Student: The binder covers a loop and a long, largely hydrophobic helical surface on Nu1, a phage DNA-packaging terminase subunit from Pseudoxanthomonas.

The target is: MATKAATVAHWPDTATADQLGALLQISGRRVRELAAEGVFPRAASGRYAVLPCTHAFIASLRTREKAKPGPDPQVAAAALDGRQQRARLAKLQADRVELEIQRERGRLVDAEAIKVAYVTLVTQARNRLLAVPGAAKGHMPHLTVDEVEMLEGLIAAALEEVADGDDEDDAEGEP

Our first working design, a 76-residue minibinder, is: MEKEYISKDEFRELIARLLVTLLTRADRIVKRFQKDFGDDDKDDDEDDKDVSTILRILYGTVADVSEESDEFMDSQ

Backbone model:
Amino acid sequence: MATKAATVAHWPDTATADQLGALLQISGRRVRELAAEGVFPRAASGRYAVLPCTHAFIASLRTREKAKPGPDPQVAAAALDGRQQRARLAKLQADRVELEIQRERGRLVDAEAIKVAYVTLVTQARNRLLAVPGAAKGHMPHLTVDEVEMLEGLIAAALEEVADGDDEDDAEGEP
Amino acid sequence: MEKEYISKDEFRELIARLLVTLLTRADRIVKRFQKDFGDDDKDDDEDDKDVSTILRILYGTVADVSEESDEFMDSQ
């Protein structure tokens, strides 16, 4: 349950060059240099989008590793294969970190949890609406059986429209 | 098995659409009940109280759904 709340609390959606540099463990000056070189997406008013810039930084590390001065082509090819595997691992770790940051900031939710929550809310709404005629009879004991049955029918019809026909109700015979 | 993620903004939009649908249906239910009920020559004050009571119960249901959706979002 322990979150790294102090770390998460310091990573807003955008950051200054100094703040982004702290995340990437480089100087704010280096952040501005990389932006000038076109590595980072264009900053707006000196603020950088944290997640896109983090992705771009990791991608630039892969490029610099591949561009390292190498000896002859055979040694460079062998070194490239090992660098490609290390670069793949670094990318997977960066992707995991990015997802964890977004999750801790509360922007993303597990899609399965959302599906369950939505179905639960729809089911609760349906059950509460079906309980309305009984609640109405309790608050208004003078309602006749016919009036309660009418209310039940109106609620049931409204619930069927939600389940079956939203698209069909919107479809007009347009030419 | 990889986990899928969606944004909280997409869920809020789904909930907003559900709530509008429920409010629209509640309004339709009350209007139909008032029309049929009012033709029984009941006291106008008593009819207004009955309609207001039904409306309060229906909108209370919608408010409960909205509150439960907020509680889910706060737990995430």
């Amino acid at each position: 349950m322990a979150t790294k709340a102090a770390t998460v609390a310091h990573w807003p959606d955008t950051a200054t060059a100094d703040q982004l540099g702290a995340l990437l463990q480089i100087s704010g000056r280096r952040v501005r240099e990389l932006a000038a070189e076109g590595v980072f997406p264009r900053a707006a008013s000196g603020r950088y989008a944290v997640l896109p810039c983090t992705h771009a930084f990791i991608a630039s590390l892969r490029t610099r590793e591949k561009a390292k001065p190498g000896p002859d082509p055979q040694v460079a090819a062998a070194a490239l294969d090992g660098r490609q595997q290390r670069a793949r691992l670094a990318k997977l770790q960066a992707d995991r970190v990015e997802l964890e940051i977004q999750r801790e900031r509360g922007r993303l939710v597990d899609a399965e949890a959302i599906k369950v929550a939505y179905v639960t809310l729809v089911t609760q709404a349906r059950n509460r609406l079906l309980a309305v005629p009984g609640a109405a009879k309790g608050h208004m004991p003078h309602l006749t059986v016919d009036e309660v049955e009418m209310l039940e029918g109106l609620i049931a019809a409204a619930l069927e429209e939600v389940a079956d026909g939203d698209d069909e109700d919107d479809a007009e015979g347009e030419p | 098995m990889e986990k899928e993620y969606i944004s909280k903004d997409e869920f809020r939009e789904l909930i907003a659409r559900l709530l509008v649908t429920l409010l629209t249906r509640a309004d339709r239910i009350v209007k139909r009940f008032q029309k049929d009920f009012g033709d029984d020559d009941k006291d106008d004050d008593e009819d207004d109280k009955d309609v207001s009571t039904i409306l309060r119960i229906l909108y209370g249901t919608v408010a409960d759904v909205s509150e439960e959706s907020d509680e889910f979002m706060d737990s995430q």

Tutor: The structures here, and the binding outcomes drawn from them, are computed rather than measured.

Student: Suppose L23I/R25K/D50A/L58Q goes into the binder. What happens to binding?

Tutor: It probably weakens greatly. Originally, R25 pairs with target E161, D50 hydrogen-bonds to target H142, L58 touches target V132, and L23 has no steady partner. The mutant has no reliable placement, and no substitution can yet be singled out.

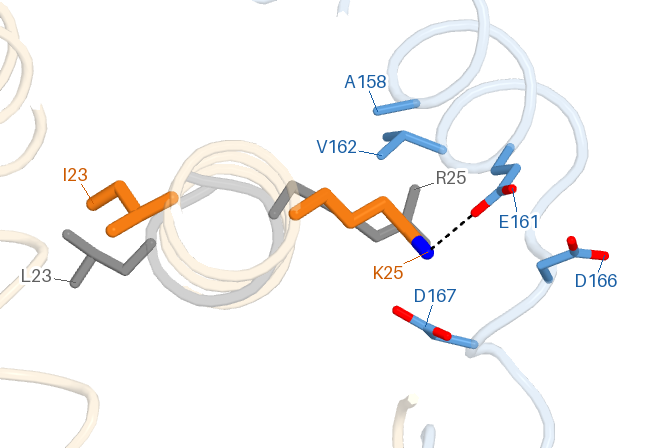
R25K and L23I, with target A158, E161 and V162; old side chains are gray, new ones orange and target residues blue. The close-ups each come from a single predicted structure, whose polar contacts are dashed; some don't hold up in repeat predictions, and the text doesn't count them.

Student: How does L58Q alone affect recognition?

Tutor: Predicted recognition suffers badly. The second helix's contact with target V132 gives way to uncertain docking, probably because a polar amide suits that hydrophobic spot poorly. This substitution could suffice to explain the previous mutant.

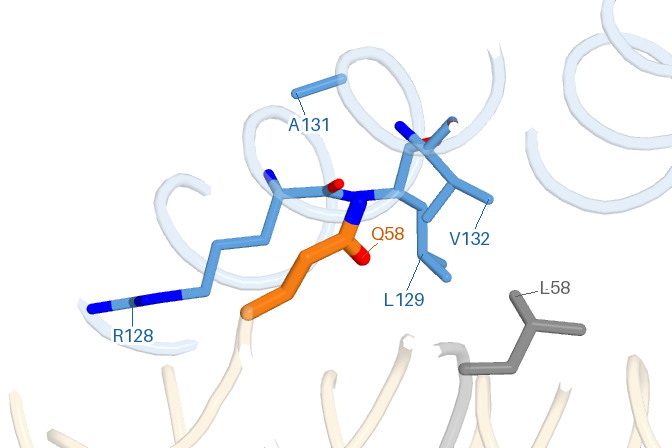
L58Q overlaid on the earlier pose, near target L129 and V132.

Student: With F72P, should we expect improvement?

Tutor: No, expect a steep decline. F72 rests against target I114 and A117, whereas the mutant finds no convincing position. Proline removes the ring and may also distort the second helix.

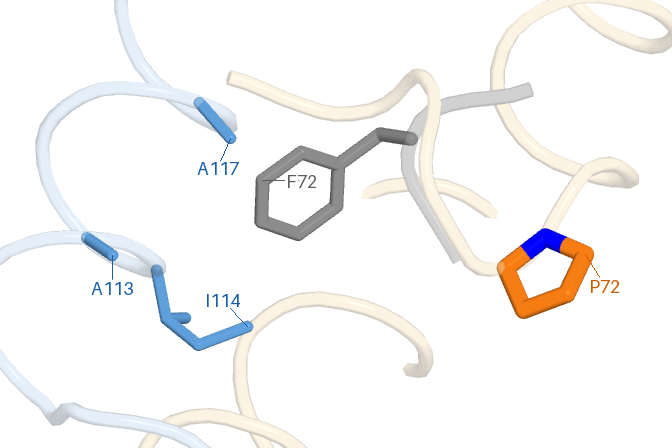
F72P overlaid on the earlier pose, near target I114 and A117.

Student: Does Y5S make a weaker binder?

Tutor: Yes, it is predicted weaker, with docking unresolved. Y5, in the binder's opening loop, lies across target L108, V109 and D110, a stretch that serine is probably too small to cover.

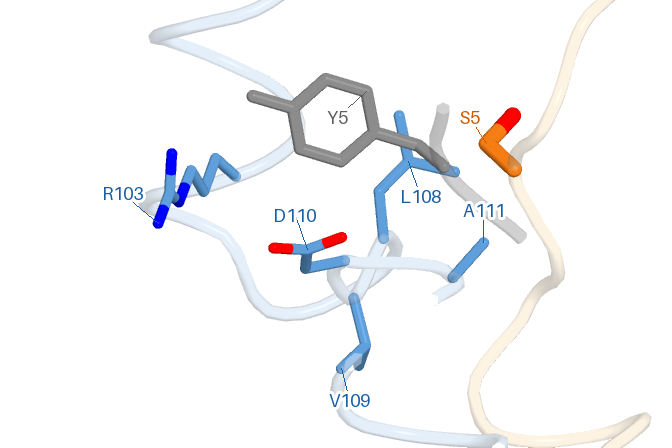
Y5S overlaid on the earlier pose, near target L108, V109 and D110.

Student: What happens to binding with E68L?

Tutor: Modelled binding stays put. The second helix trades a salt bridge to target R128 for leucine packing against target Q124, so that bridge seems replaceable. The working design keeps E68.

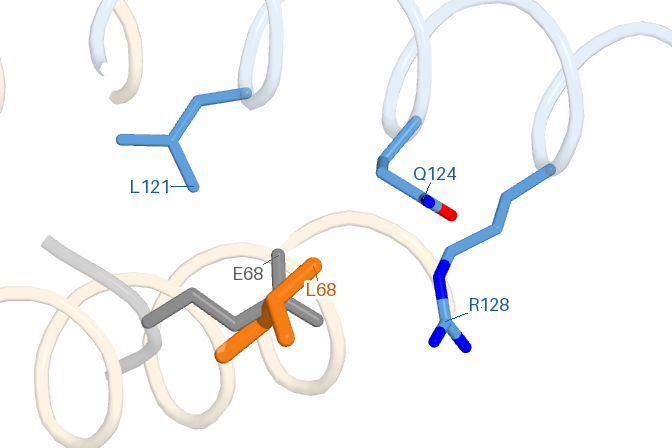
E68L with target L121, Q124 and R128.

Student: Could S7E boost binding?

Tutor: No, predicted binding stays level. Either side chain at this loop position only grazes target R107 and L108, so the added charge apparently finds little use.

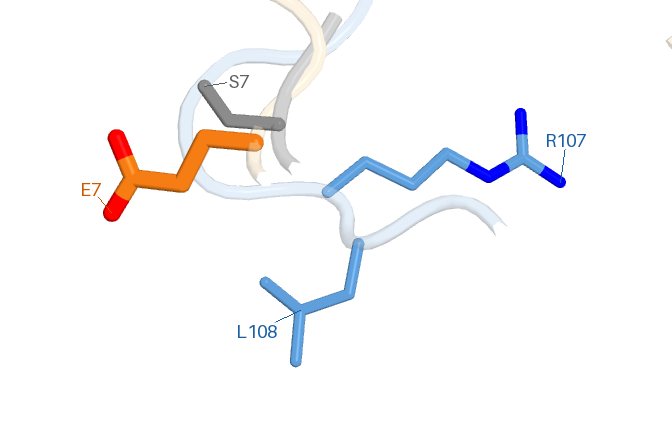
S7E with target R107 and L108.

Student: Suppose we introduce I15Y. What follows?

Tutor: Binding is expected to weaken. I15, on the first helix, meets target Y118, but the mutant cannot be placed reliably. Tyrosine may be too bulky there.

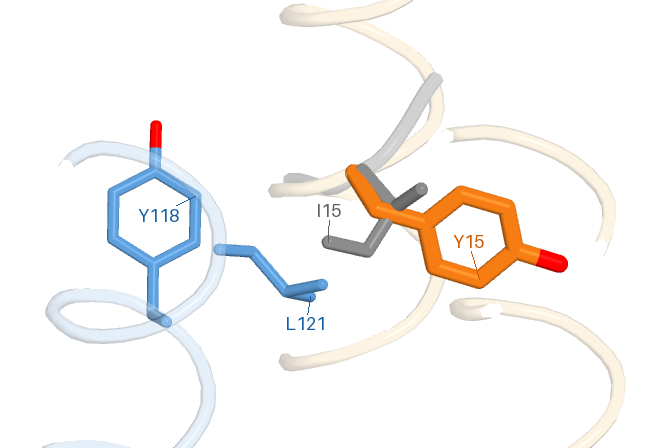
I15Y overlaid on the earlier pose, near target Y118 and L121.

Student: What does E4Y/R28M/F33L/D50H do to recognition?

Tutor: Computed recognition suffers. Beforehand, E4's backbone bonds to target A111, R28 pairs with target E161, F33 skims target L151, and D50 meets target M140 and H142. The new contacts are uncertain and the effects inseparable.

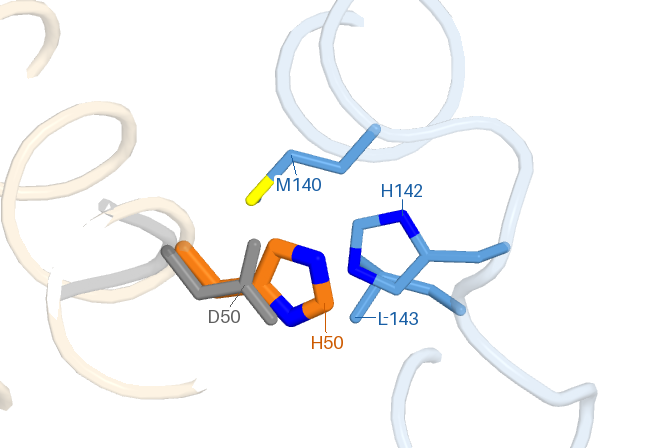
D50H overlaid on the earlier pose, near target M140 and H142.

Student: Should E4R/I6N/E46Q/Q76E improve the binder?

Tutor: No, expect a decline, with no dependable pose. E4 and I6 make backbone hydrogen bonds to target A111 and V109, E46 brushes target H142, and Q76 touches target V109. Asparagine might spoil I6's hydrophobic contact with target I114, though nothing isolates that.

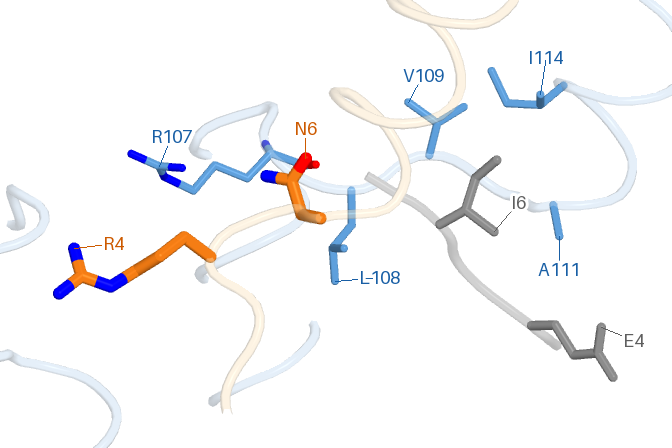
I6N and E4R overlaid on the earlier pose, near target V109, A111 and I114.

Student: Is K3Y/Y5W/D50K/I57Q a weaker binder?

Tutor: Yes, in the prediction, and its placement is unclear. It alters K3's salt bridge to target D110, Y5's loop packing, D50's bond to target H142, and I57's fit against target V132, A135 and A136. Any of these could matter.

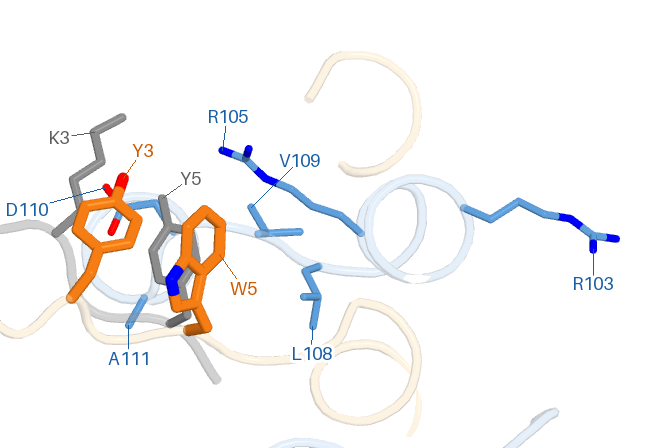
Y5W and K3Y with target L108, V109 and D110.

Student: If I introduce Q76F, what happens?

Tutor: Predicted binding increases. The binder's terminal residue moves from target V109 onto target A113, I114 and A117, a nonpolar patch that plausibly prefers a ring to an amide. This becomes the working design.

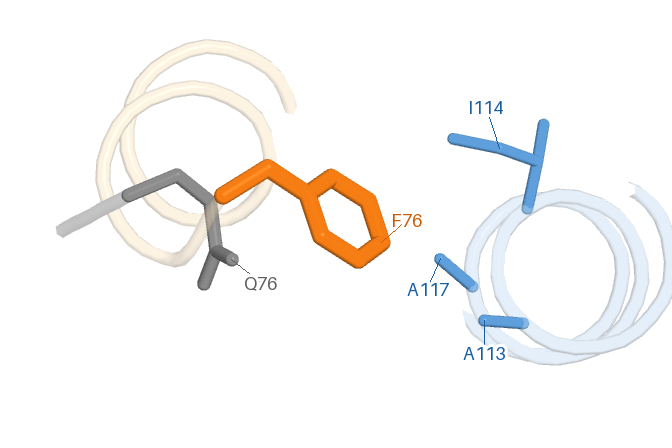
Q76F with target A113, I114 and A117.

Student: Could I6L/R28E/V62I/F76L boost binding?

Tutor: Yes, a boost is predicted. L6 preserves isoleucine's contacts, I62 newly brushes target I58, and L76 settles against target V109 and A113. Position 28 swaps its salt bridge to target E161 for a like-charge encounter, normally unfavorable. The contacts don't clearly explain the gain, but all four substitutions carry forward.

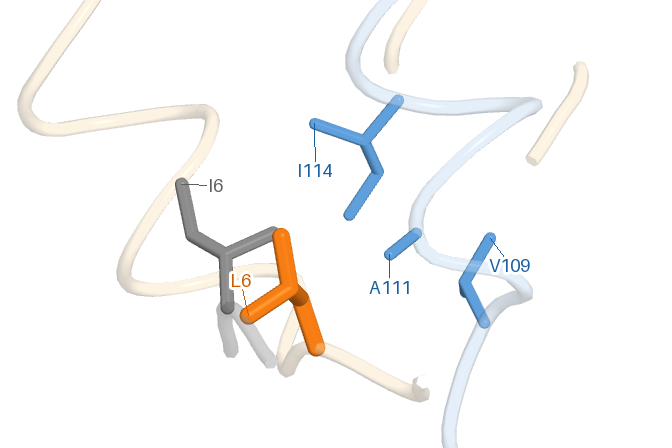
I6L with target V109, A111 and I114.

Student: Suppose T24I is added. How does binding respond?

Tutor: Expect little change. On the first helix, threonine's glancing contact with target Q25 becomes fuller packing, but a polar partner may offer isoleucine little reward. T24 stays.

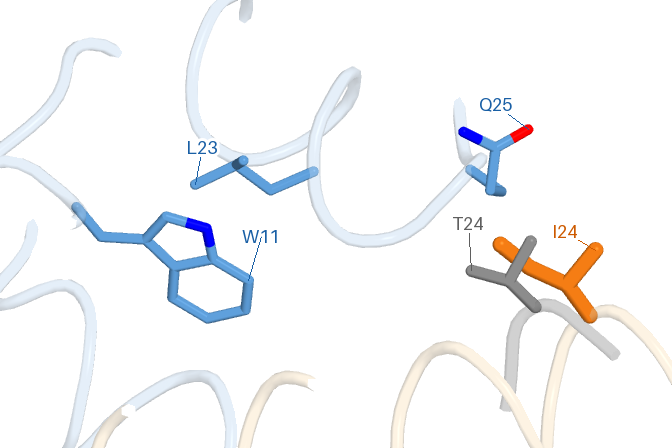
T24I with target W11, L23 and Q25.

Student: How does Y5I affect recognition?

Tutor: Modelled recognition suffers. Tyrosine spans target L108, V109 and D110, while isoleucine reaches only L108. Together with Y5S, this suggests that the ring's breadth matters beyond simple hydrophobicity.

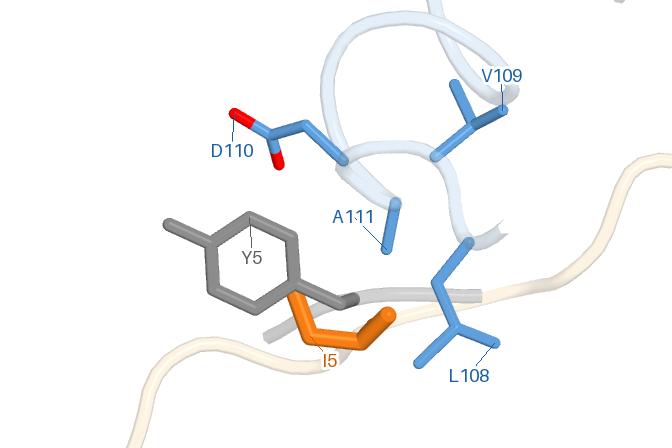
Y5I with target L108, V109 and D110.

Student: Should we expect improvement from S66A?

Tutor: No, expect no meaningful change. This second-helix serine only skims target H55, and alanine has no steady partner. The pose shifts, losing K8's salt bridge to target E104 and L18's contact with target V122, at no apparent net cost. S66 stays.

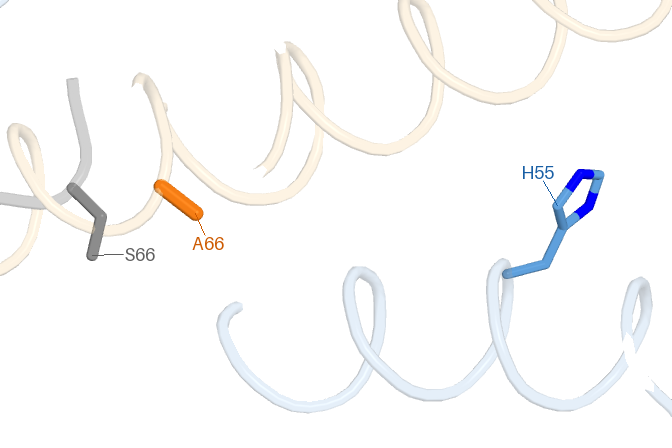
S66A with target H55.

Student: Does F11M weaken the binder?

Tutor: Yes, it is predicted much weaker. Methionine still touches target I114, A117 and Y118, but the pose shifts and binder L18 leaves target Y118 and V122. S66A tolerates some similar changes, so contacts explain this only partly. The rigid ring may brace the first helix better than a flexible chain.

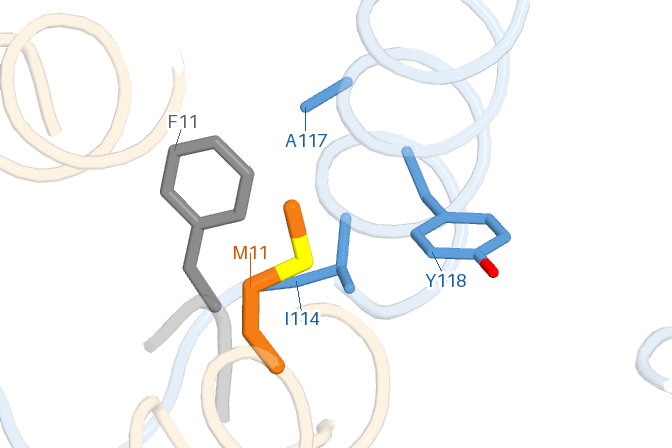
F11M with target I114, A117 and Y118.

Student: What happens to binding if I make E67D?

Tutor: Computed binding increases. Glutamate has no steady partner, whereas aspartate forms a salt bridge with target R62, perhaps because its shorter chain positions the charge better. Nearby on the second helix, D70 gains a hydrogen bond to target H55, while binder V20 and L23 pick up target L24 and L61. The working design takes E67D.

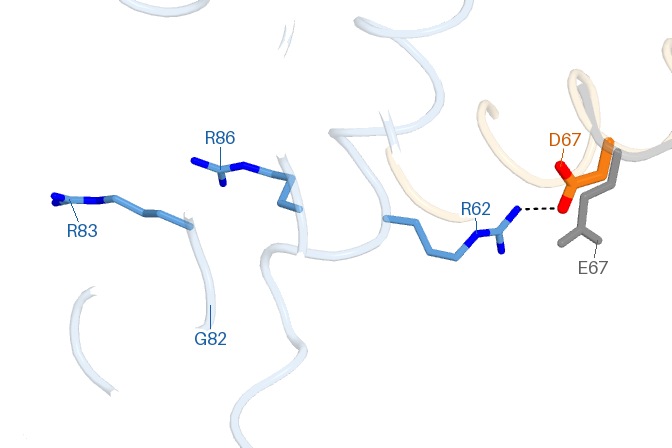
E67D with target R62, R83 and R86.

Student: Could D40R strengthen binding?

Tutor: No, it is expected to stay level. Arginine gives this previously unengaged first-helix position a salt bridge to target E147, but solvent exposure may make that worth little. D40 stays.

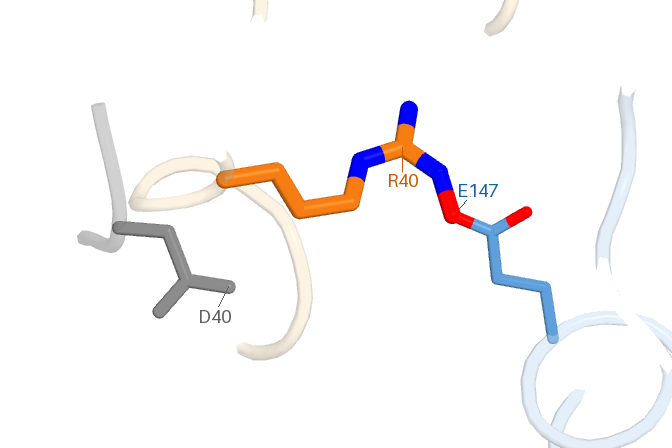
D40R with target E147.

Student: Which design comes out best overall?

Tutor: The one carrying I6L/R28E/V62I/E67D/Q76L, predicted to bind far better than the start, with a confidently modelled interface.

Its sequence is: MEKEYLSKDEFRELIARLLVTLLTRADEIVKRFQKDFGDDDKDDDEDDKDVSTILRILYGTIADVSDESDEFMDSL

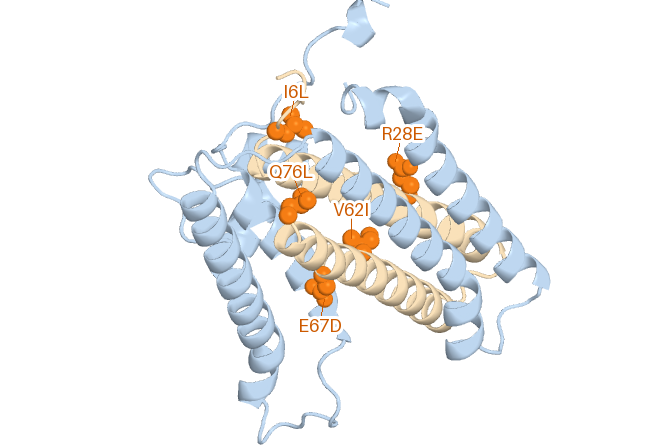
The final complex, with the target pale blue, the binder pale orange and side chains that differ from the start as orange spheres.

Student: So what does this target want from a binder?

Tutor: The predictions favor well-fitted hydrophobic side chains: tyrosine at binder position 5 across target L108 and V109, phenylalanine at 11 against target I114, A117 and Y118, isoleucine at 15, and leucine at 58 against target V132. They also favor keeping binder F72, a nonpolar residue at 76 near target A113, and aspartate at 67 facing target R62. Binder L6, E28, I62 and L76 are supported only as a group.

Substitutions tried at binder positions 7, 24, 40, 66 and 68 change little, even when they add a contact. The predictions favor avoiding glutamine at 58, proline at 72, tyrosine at 15, and loss of the rings at 5 and 11.